The target is a dehydrogenase from Halobacteria, possibly a single domain of it.

Target sequence: MTALSDDVDQTTFARSRANVYGLFAAIFDGDVAALIEARDDGVFCRLASTLPGDIDCTPLDDLDDEALSFAYENLFVVPGTHYVPPFASAHATTPSESFESPSAYHDVGTAGEFLGKPAANFSELYAQFGFTPTRGDGIPDHIAAIFDFQRALCHHEAAMRDDGDDPSRLLDVQRSVYPALAWLDAFDDAVHERDSAVGAFWTLSRLARTFVAWDATASPAASTETARTVPLTDETNRSTTTSQTTSTDDDN

Starting nanobody sequence (both chains are numbered sequentially): QVQLQESGGGLVQPGGSLRLSCSASGSISSFFSFGWYRQALGKQRELVANIRSDGKTAYIDSVKGRFTISRDNAKNMVYLQMNSLKPEDTAVYFCNAFDRRLMRYPDYEDYWGQGTQVTVSS

Here is the predicted structure of the unmutated complex.
Amino acid sequence: MTALSDDVDQTTFARSRANVYGLFAAIFDGDVAALIEARDDGVFCRLASTLPGDIDCTPLDDLDDEALSFAYENLFVVPGTHYVPPFASAHATTPSESFESPSAYHDVGTAGEFLGKPAANFSELYAQFGFTPTRGDGIPDHIAAIFDFQRALCHHEAAMRDDGDDPSRLLDVQRSVYPALAWLDAFDDAVHERDSAVGAFWTLSRLARTFVAWDATASPAASTETARTVPLTDETNRSTTTSQTTSTDDDN
Amino acid sequence: QVQLQESGGGLVQPGGSLRLSCSASGSISSFFSFGWYRQALGKQRELVANIRSDGKTAYIDSVKGRFTISRDNAKNMVYLQMNSLKPEDTAVYFCNAFDRRLMRYPDYEDYWGQGTQVTVSS
């Protein structure tokens, strides 16, 4: 009796996490329509109210498709003084004294020396699970590809829990992704410095970073011990739902 | 390497039209994106329009509905159709190209044309 209730709660939580990762994967892939739909549905303000910190969701108000599309391209796609590379490899190291960039646009950034190791590491991880990245032009360490991978892992976790299967391997993989996203701190700082479009993408990067940090401590993937988790739901405007603890059999 | 050459600039009256062309030669991959930038006298260079390898486009607000960027991958050509020109559009226009995969590397250098002058006289 009680085991069935626990499995359903964790399945719903995994689906909710998949939805949030999928939303940010779409946003950082430049899907402005998905961004606008989520904004108009109140998703970002509900997410902000659930997460720690005092994230103001109002910078997203009043921006239309064209303004958001241009801001995305200017910030994450085209070279320029506002360019913030949306790749792990761009933020994984600090510049050395010998670091030079032949591009004038790279001279003003906080980009570190790039060796390509994060992309190779994600490629190997994706191959392990038969994941073929399509978002972020299929570039393995693009933020959108990484979020889409986490979405896929959470979605498969939910499916395994529905079938009564042991999701432990999927949880191990999810756990390995959290430290590999630590560069989001530097990414968020760079977006803050360069997002001249009223802070809309800084709000989104802060929400994404804060969600990953929260997930790293609150989800079943984060702990070998029982942890209380709060489901994120997109079906109601209510601020809280207390969730039961479900990570009691994690032995890896 | 990639070489870019713009053409089609000139003098035009307000309300007129011009079509800028950018010829790209060299090693062009399917991941190349192209953009048009402009620099008015005494101002910083600004992005006007960008076209991604998948055909998605973006424009600054001030050219919305007046300018259209397009590309012909078979000819390695990029175009900027400029209609309803205003004196504020007076600038040197630059074609830019970059490989989206390589933008993560600080040593990667994007490509620029020499620029073409557009003058809209009042």

All structures and binding outcomes here are computed predictions, with no affinity measurements behind them.

The first design carries R100D. In the starting nanobody, CDR3 residue Arg100 forms a salt bridge with target Asp137. Taken on its own, R100D appears to strongly disfavor predicted binding. No reliable pose emerges, probably because like charges replace an attractive pair. The starting sequence remains the running best.

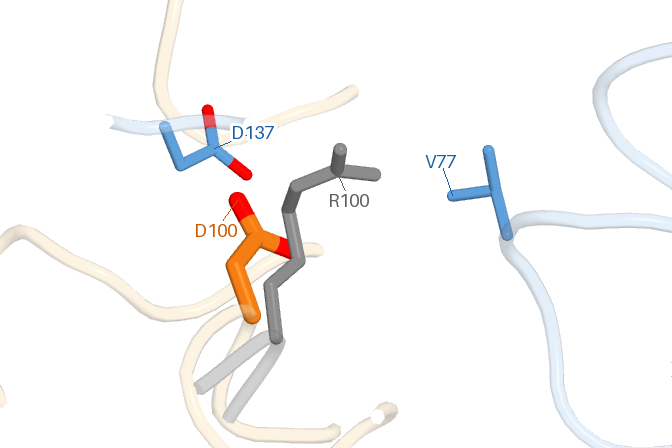
R100D near target Val77 and Asp137, with the old side chain gray, the new one orange and target residues blue. Dashes in these pictures mark polar contacts in a single prediction; a bond that most other predictions lack is treated as absent in the text.

The next design combines R100V, R101M and D107M in CDR3. Binder Arg100 pairs with target Asp137, Arg101 rests against target Ile139, and Asp107 has no stable contact. Against the running best, this variant is predicted to bind more weakly. Met101 keeps the Ile139 contact and Met107 stays free, while Val100 only grazes target Phe87, Asp137 and Ile139. The missing salt bridge is a plausible, though not isolated, cause.

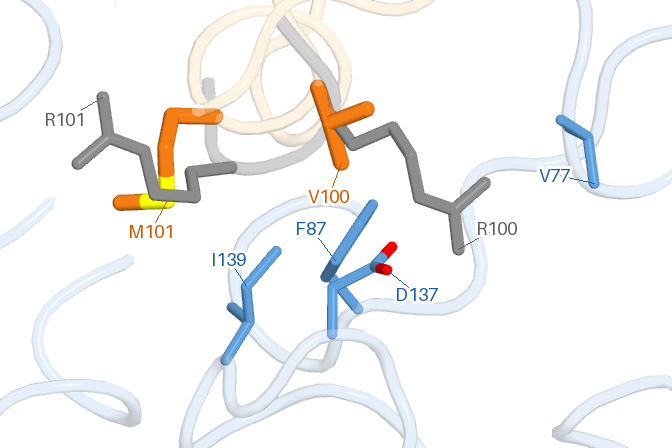
R100V and R101M with target Phe87, Asp137 and Ile139.

Y59P replaces a CDR2 tyrosine that brushes target Phe70. With Y59P applied, predicted binding is reduced. Pro59 lightly contacts target Glu66 and Phe70, but binder Leu47 loses its packing against Phe70. Proline restricts the backbone and lacks an amide hydrogen, so it may distort the strand presenting this surface.

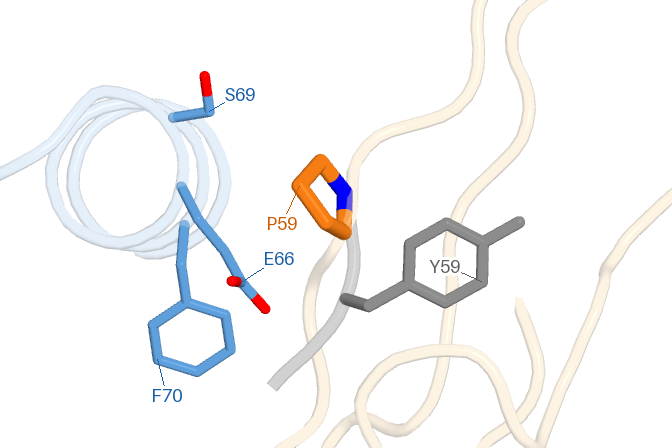
Y59P beside target Glu66, Ser69 and Phe70.

M103I, P106G and Y108G all lie in CDR3. Binder Met103 sits against target Pro79 and Tyr83, Pro106 grazes target Gly112, and Tyr108 has no lasting partner. When introduced into this binder, the set impairs modelled binding. Ile103 merely skims target Phe87 and neither glycine engages, although binder Tyr105 gains contact with target Ala90. Branched isoleucine may lack methionine's reach, and the glycines may loosen the loop.

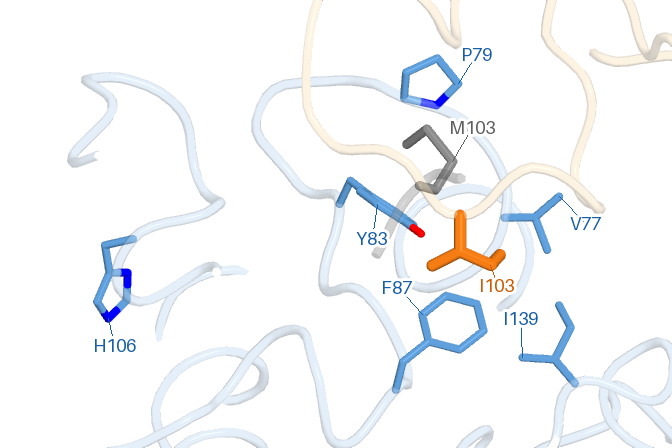
M103I among target Pro79, Tyr83 and Phe87.

S33N in CDR1 and D99N in CDR3 alter residues with no steady target contact. Next to the running best, the variant is predicted to bind better, and it takes over that role. Asn33 lightly touches target Val77, Asn99 remains unengaged, and binder Trp112 now meets target Pro79. Removing a negative charge may suit this acidic target, but the two mutations cannot be credited separately.

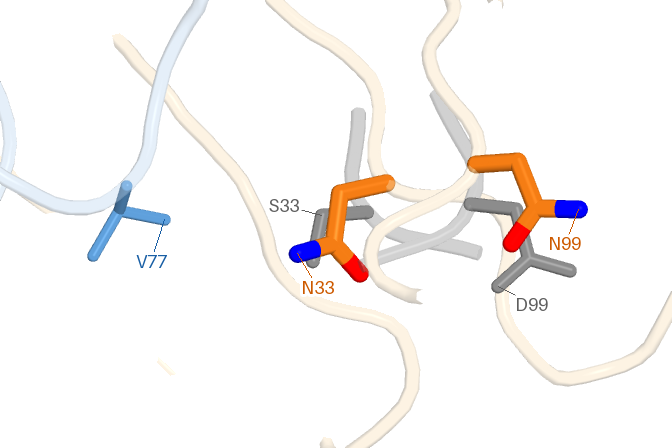
S33N and D99N near target Val77.

The following design adds A58S, R100K and Y105I. Binder Ala58, in CDR2, lies against target Glu73, Arg100 packs and pairs with target Asp137, and Tyr105 grazes target Ser89 and Ala90. Taken together, these mutations appear to disfavor binding in the model. The pose shifts, with Ser58 meeting target Phe70 and Ile105 brushing the target's Tyr105 and Phe114. Lys100 keeps the salt bridge, but binder Arg101 loses its hydrogen bond to the Asp137 backbone and binder Trp112 leaves target Pro79. Conserving the charge is apparently not enough here.

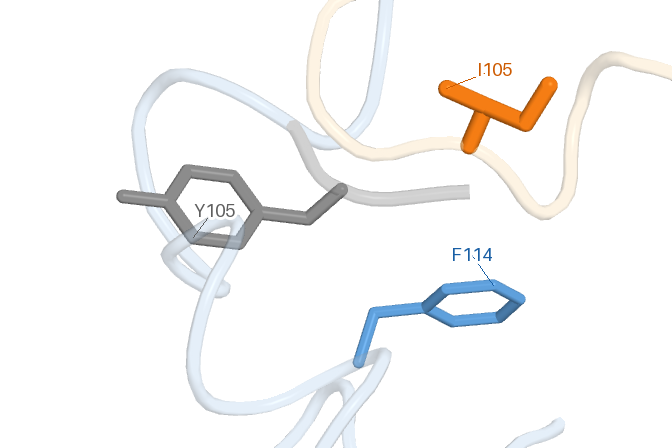
Y105I near target Phe114.

R104P changes a CDR3 arginine that lies against target Phe87 and Leu115, hydrogen-bonds to Ser89 and the Leu115 backbone, and forms a salt bridge with Asp141. Compared with the running best, the variant is expected to bind less tightly. Pro104 settles against target Phe114 and Leu115, while binder Tyr105 and Glu109 reach target Leu115 and Pro102, respectively. Binder Met103 loses its backbone hydrogen bond to target Tyr83, and binder Leu47 and Trp112 part from target Asn74 and Pro79. The new packing probably cannot replace the polar network.

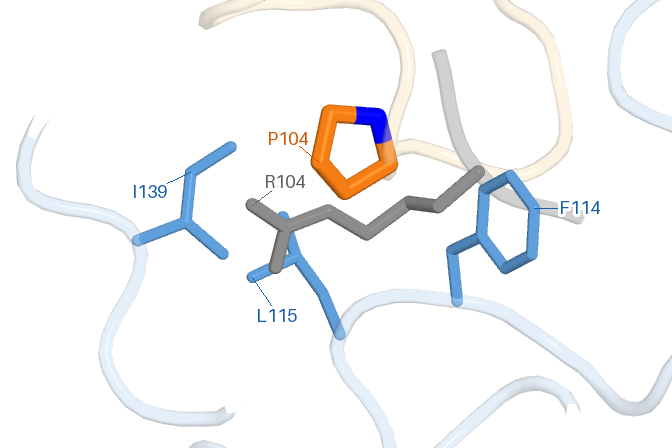
R104P with target Phe114, Leu115 and Ile139.

N50G, R52S and A58M alter CDR2 residues that all meet target Glu73: Asn50 through a hydrogen bond, Arg52 through a salt bridge and Ala58 through packing. Asn50 also contacts target Val78. With these mutations applied, predicted binding is sharply reduced, and the complex cannot be placed with confidence. Glu73 presumably misses its polar partners, and the larger methionine may also crowd it.

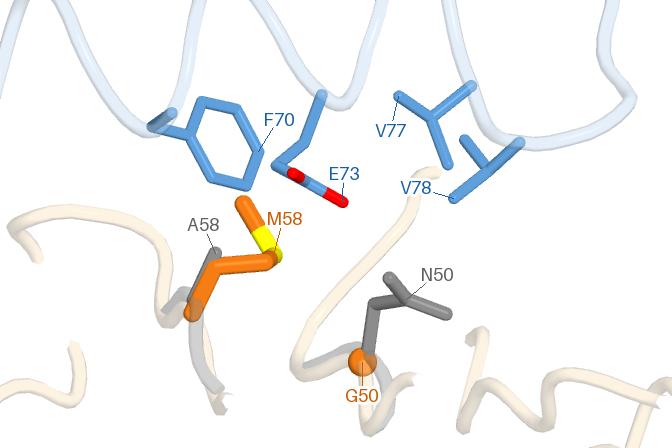
A58M and N50G near target Phe70, Glu73, Val77 and Val78.

F98L replaces the CDR3 ring that covers target Val77, Val78 and Pro79. When introduced into this binder, F98L severely impairs predicted binding, leaving no dependable pose. With the surrounding loop unchanged, leucine may be unable to reproduce the ring's fit on this hydrophobic patch.

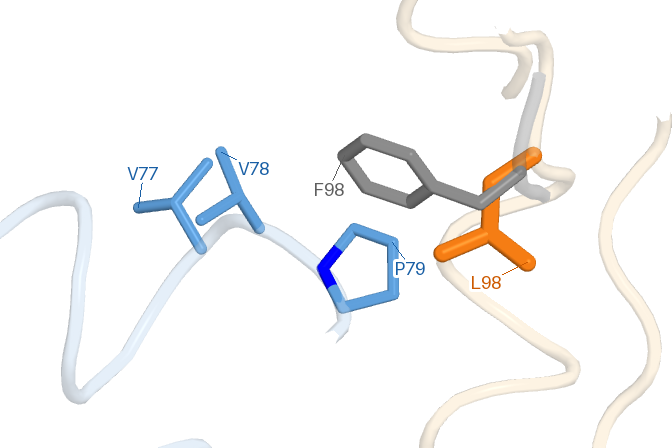
F98L beside target Val77, Val78 and Pro79.

F31D changes a CDR1 phenylalanine that makes no persistent target contact. Next to the running best, the variant binds better in the prediction and is carried forward. Asp31 also stays clear of the target, and binder Trp112 loses its contact with target Pro79. The contacts do not explain the gain.

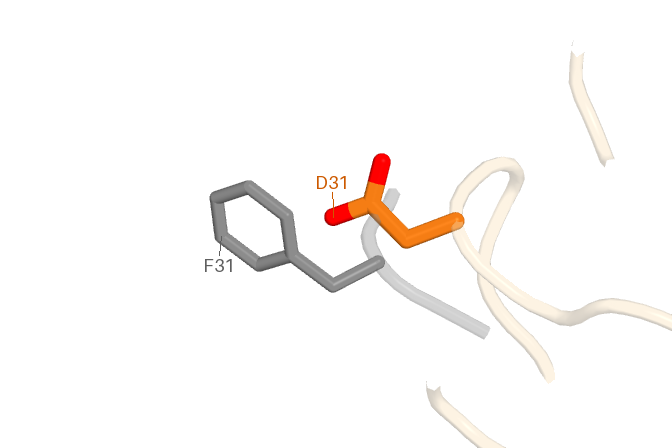
F31D, with no target residue close enough to be drawn.

F98A shortens the binder side chain lying across target Val77, Val78 and Pro79 to a methyl group. Taken on its own, F98A appears to strongly disfavor computed binding. No credible pose is found, perhaps because the rest of the loop does not make up for the missing ring.

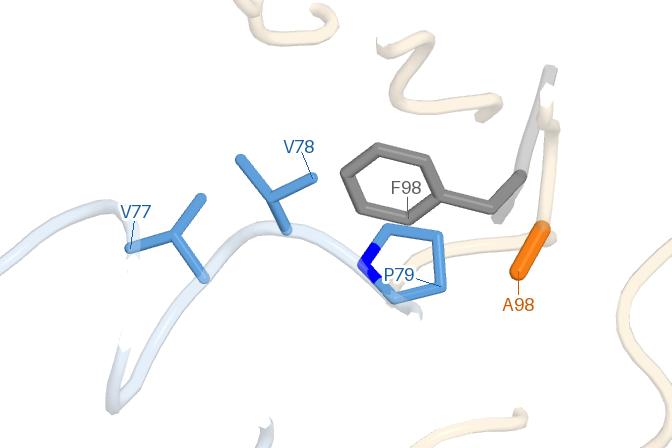
F98A beside target Val77, Val78 and Pro79.

Another design combines R52M, F98W and R101L. Binder Arg52 pairs with target Glu73, Phe98 covers target Val77 to Pro79, and Arg101 hydrogen-bonds to the backbone of target Asp137. Against the running best, the variant is predicted to bind far more weakly, with no well-defined pose. Two polar anchors are removed while the ring grows, and any of these changes could be responsible.

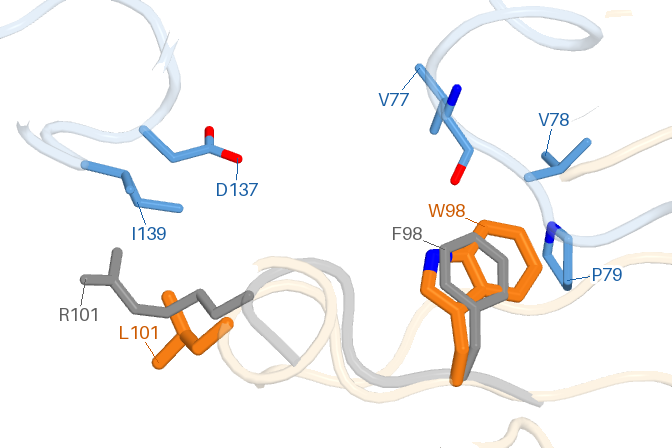
F98W and R101L near target Val77, Val78, Pro79, Asp137 and Ile139.

F98A, L102R and D110G come together in CDR3. Binder Phe98 spans target Val77 to Pro79, Asp110 also lies against Pro79, and Leu102 has no stable partner. With all three applied, predicted binding is enhanced, giving a new running best. Ala98 keeps only the Pro79 contact, and binder Tyr37 and Asn96 now also pack against that proline. Neither Arg102 nor Gly110 holds a target contact, and binder Arg104 loses its packing with target Ile139. Since F98A alone fares poorly in the same background, one or both companions make the difference. Gly110 may let Pro79 settle closer to the nanobody, and the more positive loop may suit the nearby target aspartates.

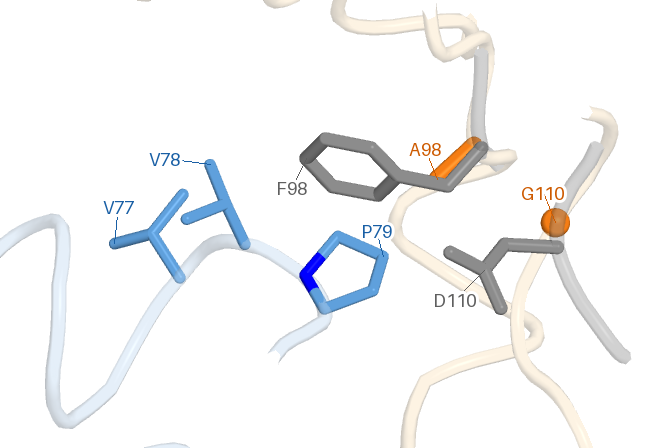
F98A and D110G near target Val77, Val78 and Pro79.

A98L and Y105W enlarge two CDR3 residues: Ala98, which contacts target Pro79, and Tyr105, which now has no steady contact. When introduced into this binder, the pair greatly impairs modelled binding, and the pose becomes uncertain. Leucine may crowd the rearranged surroundings of Pro79, although the tryptophan could also contribute.

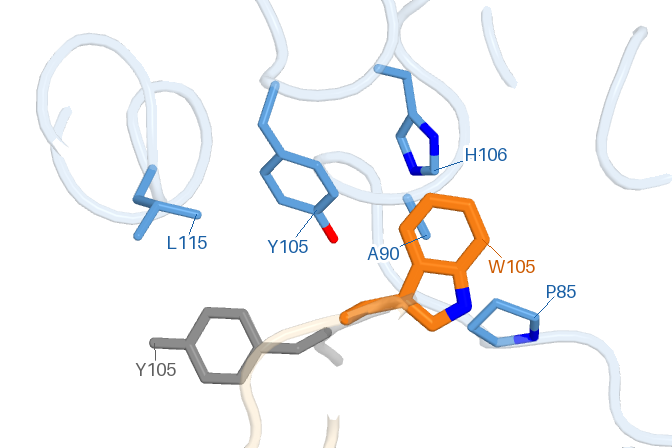
Y105W near target Pro85, Ala90, Tyr105, His106 and Leu115.

N50V and R104T affect separate patches. Binder Asn50 hydrogen-bonds to target Glu73 and lies against it and Val78, while Arg104 contacts target Phe87 and pairs with Asp141. Next to the running best, the variant is predicted to bind much worse and yields no trustworthy pose. Valine cannot supply the hydrogen bond, nor threonine the salt bridge, and either loss may matter.

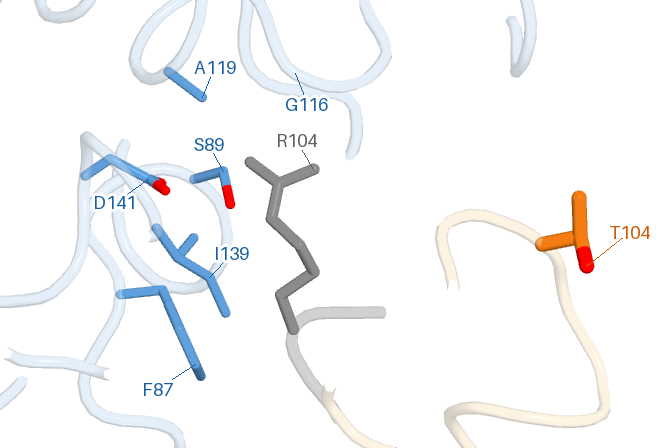
R104T among target Phe87, Ser89, Ile139 and Asp141.

The best design overall carries F31D, S33N, F98A, D99N, L102R and D110G. It has a confidently modelled interface and is predicted to bind far better than the starting nanobody.

Final sequence: QVQLQESGGGLVQPGGSLRLSCSASGSISSDFNFGWYRQALGKQRELVANIRSDGKTAYIDSVKGRFTISRDNAKNMVYLQMNSLKPEDTAVYFCNAANRRRMRYPDYEGYWGQGTQVTVSS

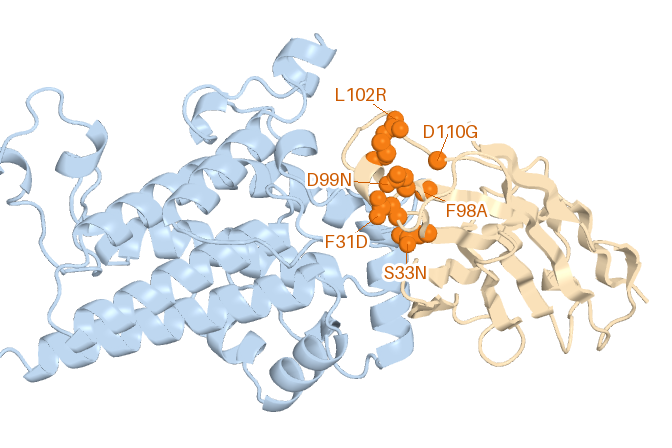
The final complex, with the target pale blue, the binder pale orange and side chains that differ from the start as orange spheres.

The predictions favor a binder that meets this target's carboxylates with positive charges and hydrogen-bond donors. Binder Asn50 and Arg52 serve target Glu73, Arg100 and Arg101 serve Asp137, and Arg104 serves Asp141 while resting on Phe87. Framework Lys64 also pairs with target Glu66, though it is never varied.

The target's nonpolar surfaces appear to want closely fitted side chains: binder Leu47, Ala58 and Ile60 at Phe70, and a flexible Met103 across Val78, Pro79 and Tyr83. Target Pro79 is held by binder Tyr37, which also hydrogen-bonds to its backbone, along with Asn96 and residue 98. That position depends on context, with phenylalanine favored in the original loop and alanine favored only in the design that also has Arg102 and Gly110.

The predictions argue against an acid at binder position 100, proline at 59 or 104, leucine at 98, and combinations that strip polar partners from target Glu73, Asp137 or Asp141. The favored mutations leave those anchors in place and mostly change residues with little direct target contact.